# Design review: a minibinder against an elongation factor EFG domain

The binder covers a surface of strands and loops on the elongation factor EFG domain-containing protein from Betaproteobacteria. Arginines and a lysine lie there among aromatic and other nonpolar side chains. Every structure and binding outcome here comes from computational prediction, and none has been measured in an experiment.

Target sequence: MYYQYPLKTMVRSRSAASQLQFARRAKVALADSDELLARPGTAGLALFAANESALDPPARILRELYGDFVELRPPVVRVIPGEPAQEPVMNVRVVSRKEHAAAILAEVRRRGARVDEECIRGRTYLLRAEAPLALLLGLPAALDRLTGGGADSAIRLARYAPLPQGDGPEAA

Starting binder, 76 residues: MKKLTKEELKEYKGFSEEELEIMAKMLELAEPIEKVFAFRVENPAPASPELNKLLEKLDELYEDIKDQIEDILDAQ

Predicted structure:
């Protein structure tokens, strides 16, 4: 289960004398979740998340508790090291009212996702797509903005796949 | 995605010899862990519960090594 959390965020204190003591206290404040693993360490509290949305509740709690003294660093996509390294590829499912279909599809395609299915049933639009996690950061917020909060998205790990390596002359 | 190497560490100025030696040793510890993970990707077989626990511990160690290196680099 060591790579089922493809997203990592480091949380640090600007004021604590010991990042480890801060991290242990901060971990106690967070609720358990199947989508989140919190590990205290000497560099701070590491949050490992199944997707970007899983970071929202812990971020809210920590900002309420610590205010300006907590620093949440930007999330980083974890890769499996190798030659080539392996990046997480995610399944994306978006459900919305059908009037948002064109905007949702355009945003998903703009990010380079492969659209696997789209359909309209009654007033509901469903989209299924696949993309590297790195291309999906910020997607839930973008969908919320495009639809006025009218889209639900679920982003789940599908597999790890080789990172693209640069094309060389020998590739032709 | 470029990784920091021992050769690249020698290019860094503003770190003590002790800091550079610690980072170099951390990179040495990370290398065999990376090879284990690469092997598992190339040879995906079901892991026993015992092997999964070991792989989880290796993942924890690997992430801790990366965090320590980044912490040193951020401190200038």

The binder's third helix lays acidic side chains against target Lys8, Arg12, Arg39, Arg73 and Arg78, while its second helix covers the area around target Tyr3 and Pro81. Each round makes substitutions in the best binder so far, called the reference, and is judged against it.

## 1. Positions 55 and 60

The substitutions are leucine 55 to tryptophan and glutamate 60 to tryptophan. Leu55 has no stable target contact, while Glu60 rests against target Arg39. Predicted affinity falls. The variant cannot be placed reliably; two bulky rings may be hard to accommodate, but neither is tested alone.

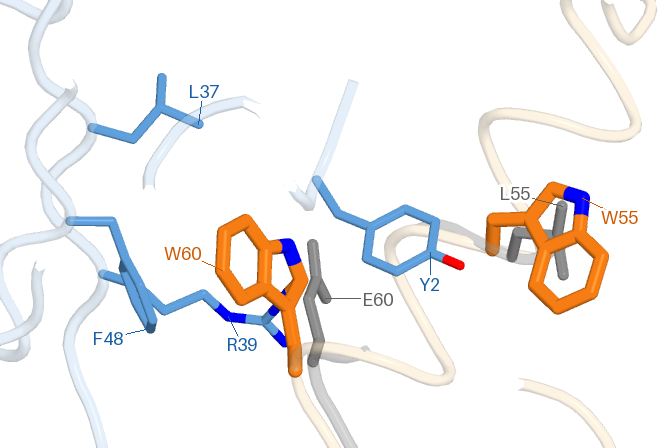
Tryptophan substitutions at 55 and 60 near target Tyr2, Leu37, Arg39 and Phe48, with old side chains gray, new ones orange and target residues blue. Each close-up shows one of several predicted models, with close polar atoms joined by dashes; the text counts only contacts that most of the models share.

## 2. Positions 62, 67 and 71

This round changes tyrosine 62 to leucine, aspartate 67 to glutamate and aspartate 71 to glutamine. Tyr62 touches target Pro81, Asp67 pairs with target Lys8 and touches Met10, and Asp71 pairs with target Arg12. The variant is predicted to bind far more weakly. No dependable pose emerges to show which change is responsible.

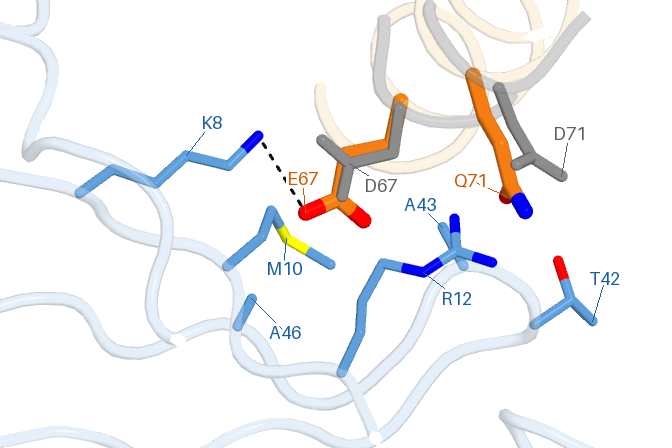
Aspartate 67 to glutamate and aspartate 71 to glutamine, near target Lys8, Met10 and Arg12.

## 3. Position 62

Tyrosine 62 to phenylalanine removes only the hydroxyl from the ring beside target Pro81. Predicted affinity drops sharply, and the binder's placement becomes uncertain. The hydroxyl appears to matter, although the proline contact does not explain why.

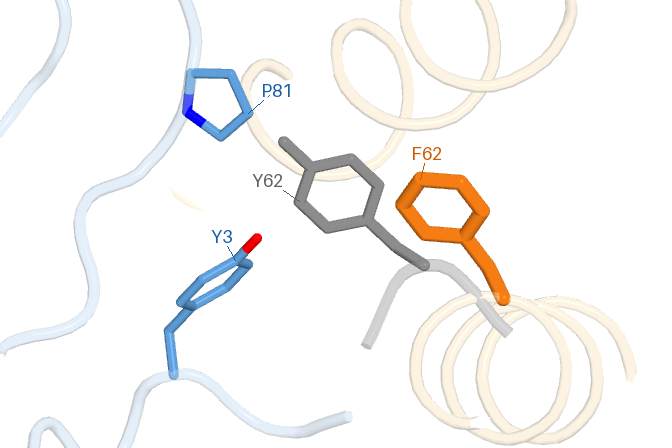
Tyrosine 62 to phenylalanine, beside target Tyr3 and Pro81.

## 4. Positions 37 and 60

Phenylalanine 37 to valine comes with glutamate 60 to lysine. Phe37 lies against target Tyr3 and Pro81, and Glu60 against target Arg39. Much weaker binding is predicted, with no trustworthy pose. Valine may leave a gap and lysine may repel the arginine, but their effects cannot be separated.

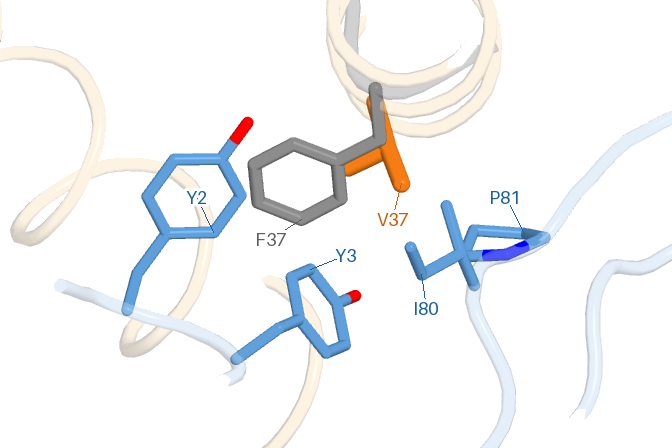
Phenylalanine 37 to valine, overlaid on the earlier pose near target Tyr3 and Pro81.

## 5. Position 56

Glutamate 56 to lysine reverses a charge next to target Tyr2. Predicted affinity is essentially unchanged, and the reference stays. Lysine touches the same ring, suggesting that this contact uses the carbon stem both side chains share.

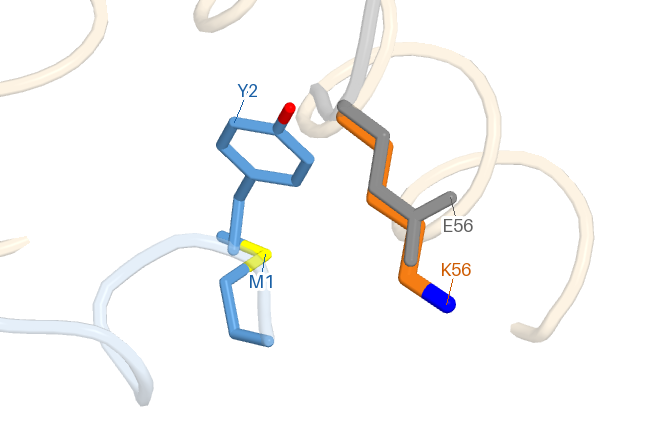
Glutamate 56 to lysine, beside target Met1 and Tyr2.

## 6. Positions 56, 68 and 71

The changes are glutamate 56 to isoleucine, glutamine 68 to methionine and aspartate 71 to glutamine. The old residues respectively touch target Tyr2, hydrogen-bond to Thr42 and pair with Arg12. This binder is predicted to bind more weakly. Its pose is unresolved, though methionine's poor hydrogen bonding is one possible cost.

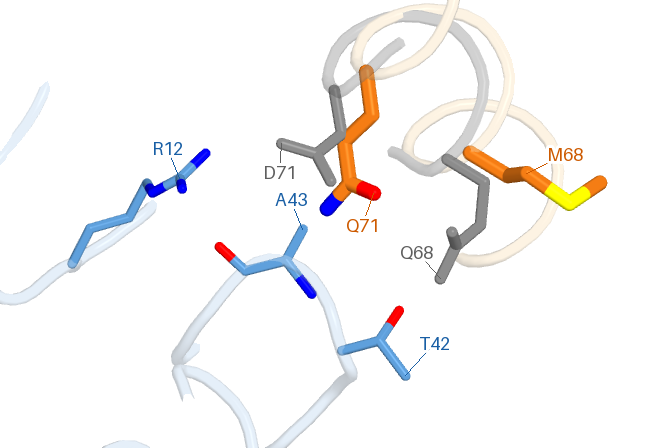
Glutamine 68 to methionine and aspartate 71 to glutamine, near target Arg12, Thr42 and Ala43.

## 7. Positions 37, 55 and 63

This round combines phenylalanine 37 to glutamine, leucine 55 to glycine and glutamate 63 to glutamine. Phe37 covers target Tyr3 and Pro81, Leu55 lacks a regular partner, and Glu63 bridges target Lys8 and Arg78 beside Phe48. Predicted affinity falls steeply, leaving no reliable pose. Lost aromatic packing, a helix loosened by glycine and lost salt bridges could all contribute.

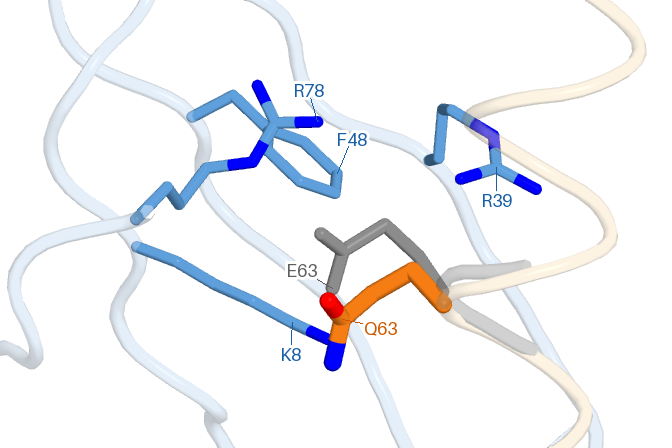
Glutamate 63 to glutamine, overlaid on the earlier pose near target Lys8, Phe48 and Arg78.

## 8. Positions 57, 60 and 68

The substitutions are lysine 57 to glutamate, glutamate 60 to phenylalanine and glutamine 68 to threonine. Lys57 makes no lasting contact, Glu60 meets target Arg39, and Gln68 hydrogen-bonds to target Thr42. Predicted affinity rises, and this variant replaces the starting binder as the reference.

Glu57 forms a salt bridge with target Arg39, and Phe60 lies across target Leu37, Arg39 and Phe48. Thr68 keeps the hydrogen bond, while binder Asp71 gains contact with target Ala43. A ring on the nonpolar patch with an acid nearby plausibly suits this site, though no single substitution can take the credit.

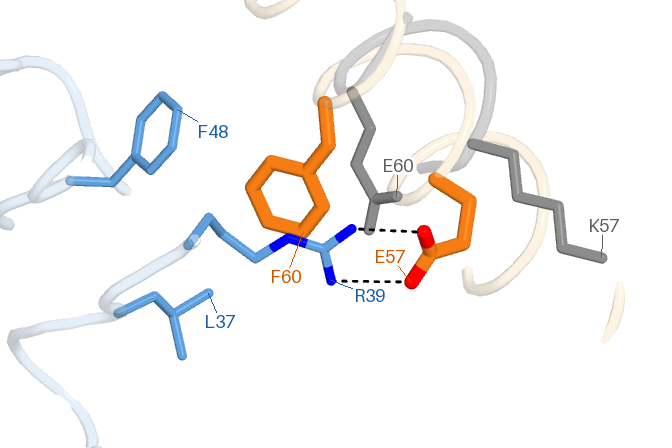
Lysine 57 to glutamate and glutamate 60 to phenylalanine, near target Leu37, Arg39 and Phe48.

## 9. Positions 56 and 57

Glutamate 56 to isoleucine accompanies glutamate 57 to serine. Glu56 only grazes target Tyr2 and Leu37, while Glu57 pairs with target Arg39. Weaker binding is predicted. Ile56 reaches target Met1, Ser57 finds no partner, and the binder shifts, taking its Phe37 off target Pro81. The loss may reflect this wider rearrangement.

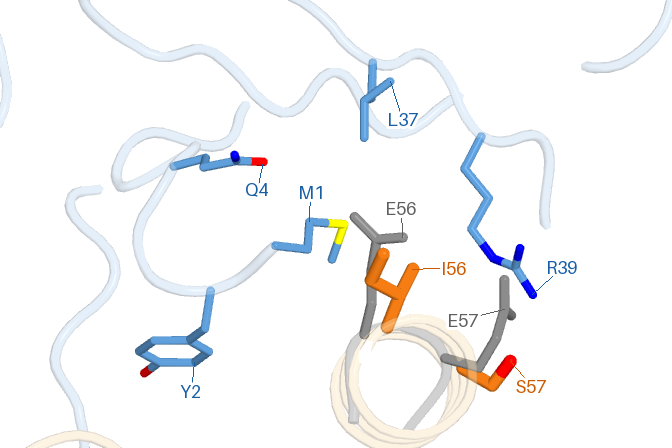
Glutamate 56 to isoleucine and glutamate 57 to serine, near target Met1, Tyr2 and Arg39.

## 10. Positions 42 and 71

Glutamate 42 to lysine is paired with aspartate 71 to phenylalanine. Glu42 has no settled target contact; Asp71 forms a salt bridge with target Arg12 and touches Ala43. The variant is predicted to bind more tightly and becomes the reference.

Phe71 spreads over target Arg12, Gln19 and Ala43, while Lys42 stays unengaged. Broader packing probably outweighs the lost salt bridge, although an indirect contribution from Lys42 remains possible.

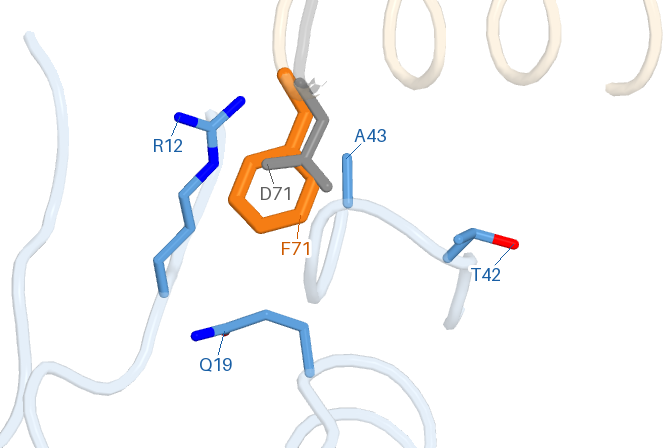
Aspartate 71 to phenylalanine, near target Arg12, Gln19 and Ala43.

## 11. Positions 41 and 55

This round changes valine 41 to leucine and leucine 55 to tyrosine. Val41 touches target Ile80 and Gln86, and Leu55 now rests on target Tyr2. Predicted affinity declines. Leu41 keeps both contacts while Tyr55 holds none, making position 55 the likelier cause.

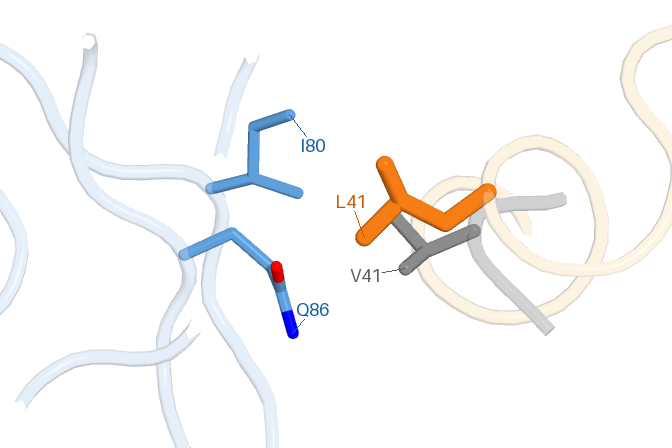
Valine 41 to leucine, beside target Ile80 and Gln86.

## 12. Positions 2 and 67

Lysine 2 to valine comes with aspartate 67 to asparagine. Lys2, in a loop, brushes target Glu170; Asp67 pairs with target Lys8 and touches Met10. Predicted affinity holds about level, and neither substitution is kept. Val2 is unengaged, while Asn67 hydrogen-bonds to target Lys8 and still meets Met10, so a neutral polar group may suffice.

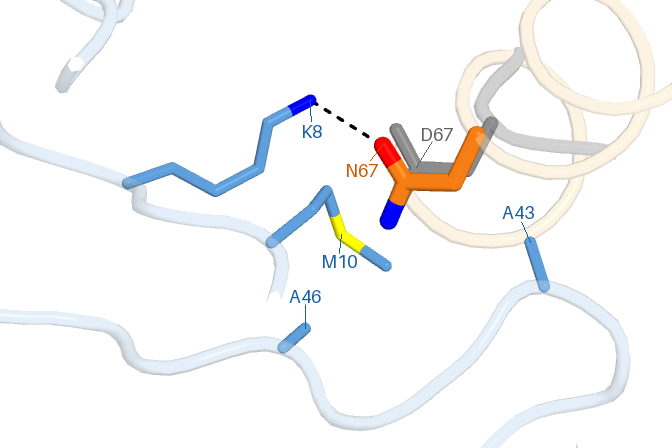
Aspartate 67 to asparagine, near target Lys8 and Met10.

## 13. Position 55

Leucine 55 to tyrosine is now made alone, at the contact with target Tyr2. The binder is predicted to bind more weakly. Tyr55 hardly reaches that ring, suggesting that leucine fits better. This substitution could by itself account for round 11.

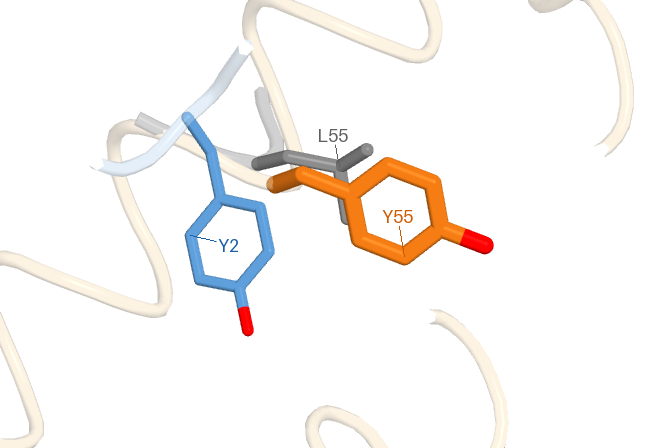
Leucine 55 to tyrosine, beside target Tyr2.

## 14. Position 59

Aspartate 59 to glutamate lengthens an acid that pairs with target Arg78. Predicted affinity rises, giving a new reference.

Glu59 retains the salt bridge, lies against target Tyr2, Tyr3 and Arg78, and hydrogen-bonds to the backbone of Tyr3. The extra methylene likely supplies the necessary reach. Nearby, binder Glu56 gains a hydrogen bond to the backbone of target Met1, and binder Asp64 replaces Glu57 as the partner of target Arg39. Binder Val41 loses contact with target Ile80.

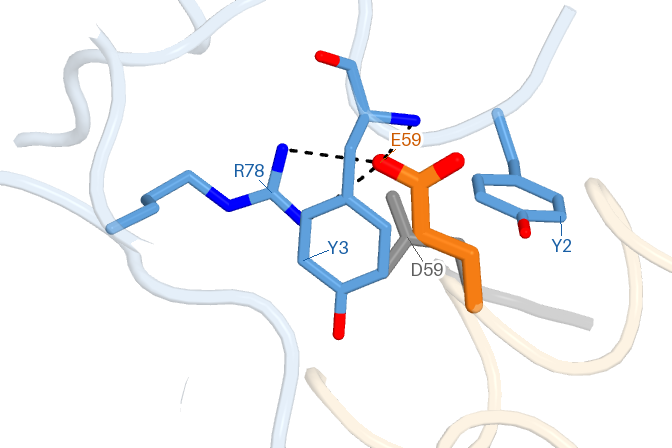
Aspartate 59 to glutamate, near target Tyr2, Tyr3 and Arg78.

## 15. Positions 34 and 59

The substitutions are glutamate 34 to glutamine and glutamate 59 to alanine. Glu34 touches target Pro81, while Glu59 engages target Tyr2, Tyr3 and Arg78. Predicted affinity falls by a wide margin. Gln34 preserves its contact, but Ala59 keeps none, and salt bridges elsewhere rearrange. Removing the long acid at 59 is probably the main cost.

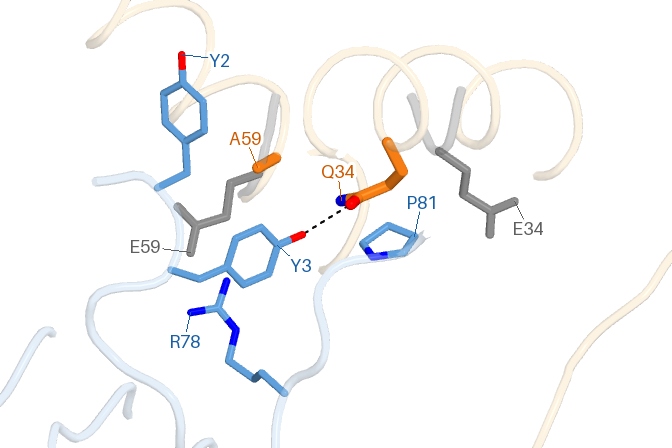
Glutamate 34 to glutamine and glutamate 59 to alanine, near target Tyr2, Tyr3, Arg78 and Pro81.

## 16. Position 37

Phenylalanine 37 to isoleucine replaces a ring that now spans target Tyr2, Tyr3, Ile80 and Pro81. Binding is predicted to weaken. Ile37 reaches only Tyr3 and Pro81, and binder Glu59 loses its hydrogen bond to the target backbone. Hydrophobicity alone seems insufficient without the ring's breadth.

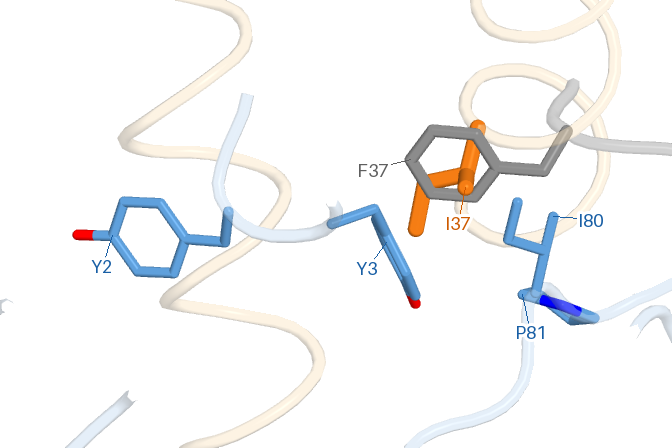
Phenylalanine 37 to isoleucine, among target Tyr2, Tyr3, Ile80 and Pro81.

## 17. Positions 2 and 25

Lysine 2 to valine and lysine 25 to leucine alter residues with no persistent target contact. Predicted affinity falls. Neither new residue engages the target, so direct contacts do not explain the result. Among changes elsewhere, binder Leu55 leaves target Tyr2 and binder Asp74 loses its salt bridge to target Arg12.

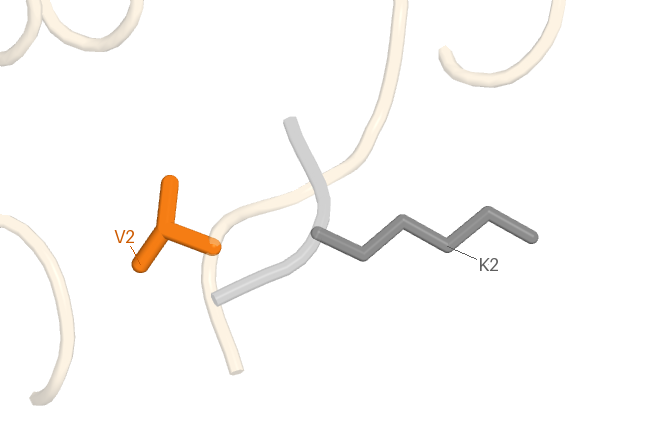
Lysine 2 to valine, with the old binder overlaid on the new pose and no target residue close enough to draw.

## 18. Positions 41, 52 and 62

This round changes valine 41 to phenylalanine, asparagine 52 to aspartate and tyrosine 62 to arginine. Val41 meets target Gln86, Asn52 skims target Met1, and Tyr62 rests on target Pro81. Far weaker binding is predicted.

Phe41 reaches target Ile80, Gln86 and Tyr160, but Asp52 is unengaged, Arg62 scarcely meets target Pro81, and binder Phe37 loses that proline. Given round 3, replacing Tyr62 is the leading suspect.

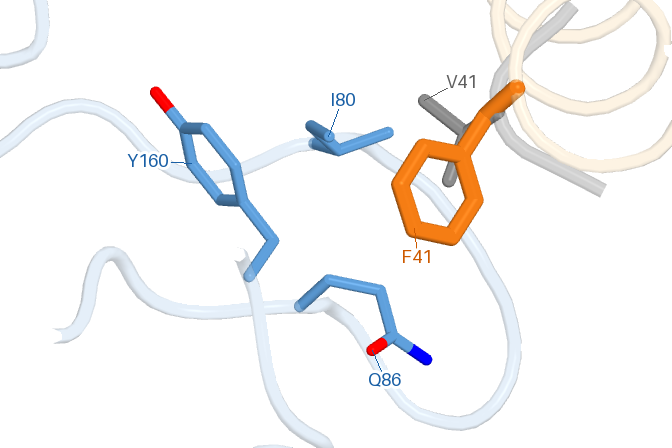
Valine 41 to phenylalanine near target Ile80, Gln86 and Tyr160, with the old binder overlaid on the new pose.

## The resulting binder and what the target wants

The best design is the reference from round 14, predicted to bind far more tightly than the start through a confidently modelled interface. It carries Lys42, Glu57, Glu59, Phe60, Thr68 and Phe71.

Final sequence: MKKLTKEELKEYKGFSEEELEIMAKMLELAEPIEKVFAFRVKNPAPASPELNKLLEELEFLYEDIKDTIEFILDAQ

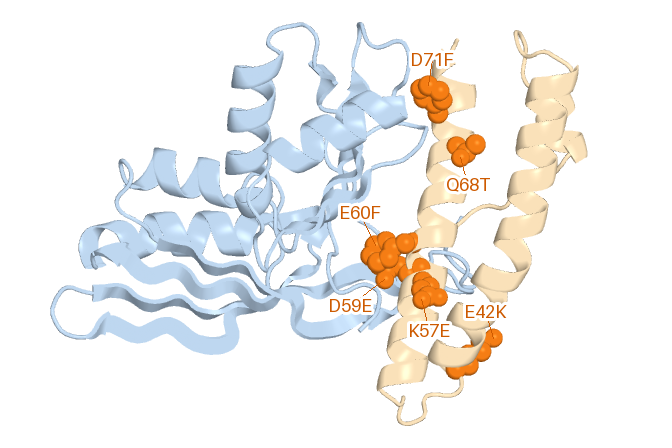
The final complex, with the target pale blue, the binder pale orange and side chains that differ from the start as orange spheres.

The predictions favor an acidic helix with well-placed aromatic rings. Single substitutions give the clearest support to three binder residues: Glu59 against target Tyr2, Tyr3 and Arg78, Phe37 across the target's N-terminal tyrosines and Pro81 loop, and Tyr62 beside that proline. At 55, leucine is preferred to tyrosine.

Combined substitutions suggest phenylalanine at 60, over target Leu37, Arg39 and Phe48, and at 71, over target Arg12, Gln19 and Ala43. Binder Glu63, Asp64, Asp67 and Asp74 complement the basic surface, although their individual worth is untested and 67 appears to accept asparagine.

The predictions disfavor shrinking 37 or 59 and replacing Tyr62, even with phenylalanine. They also advise caution in swapping lysines outside the interface for nonpolar residues.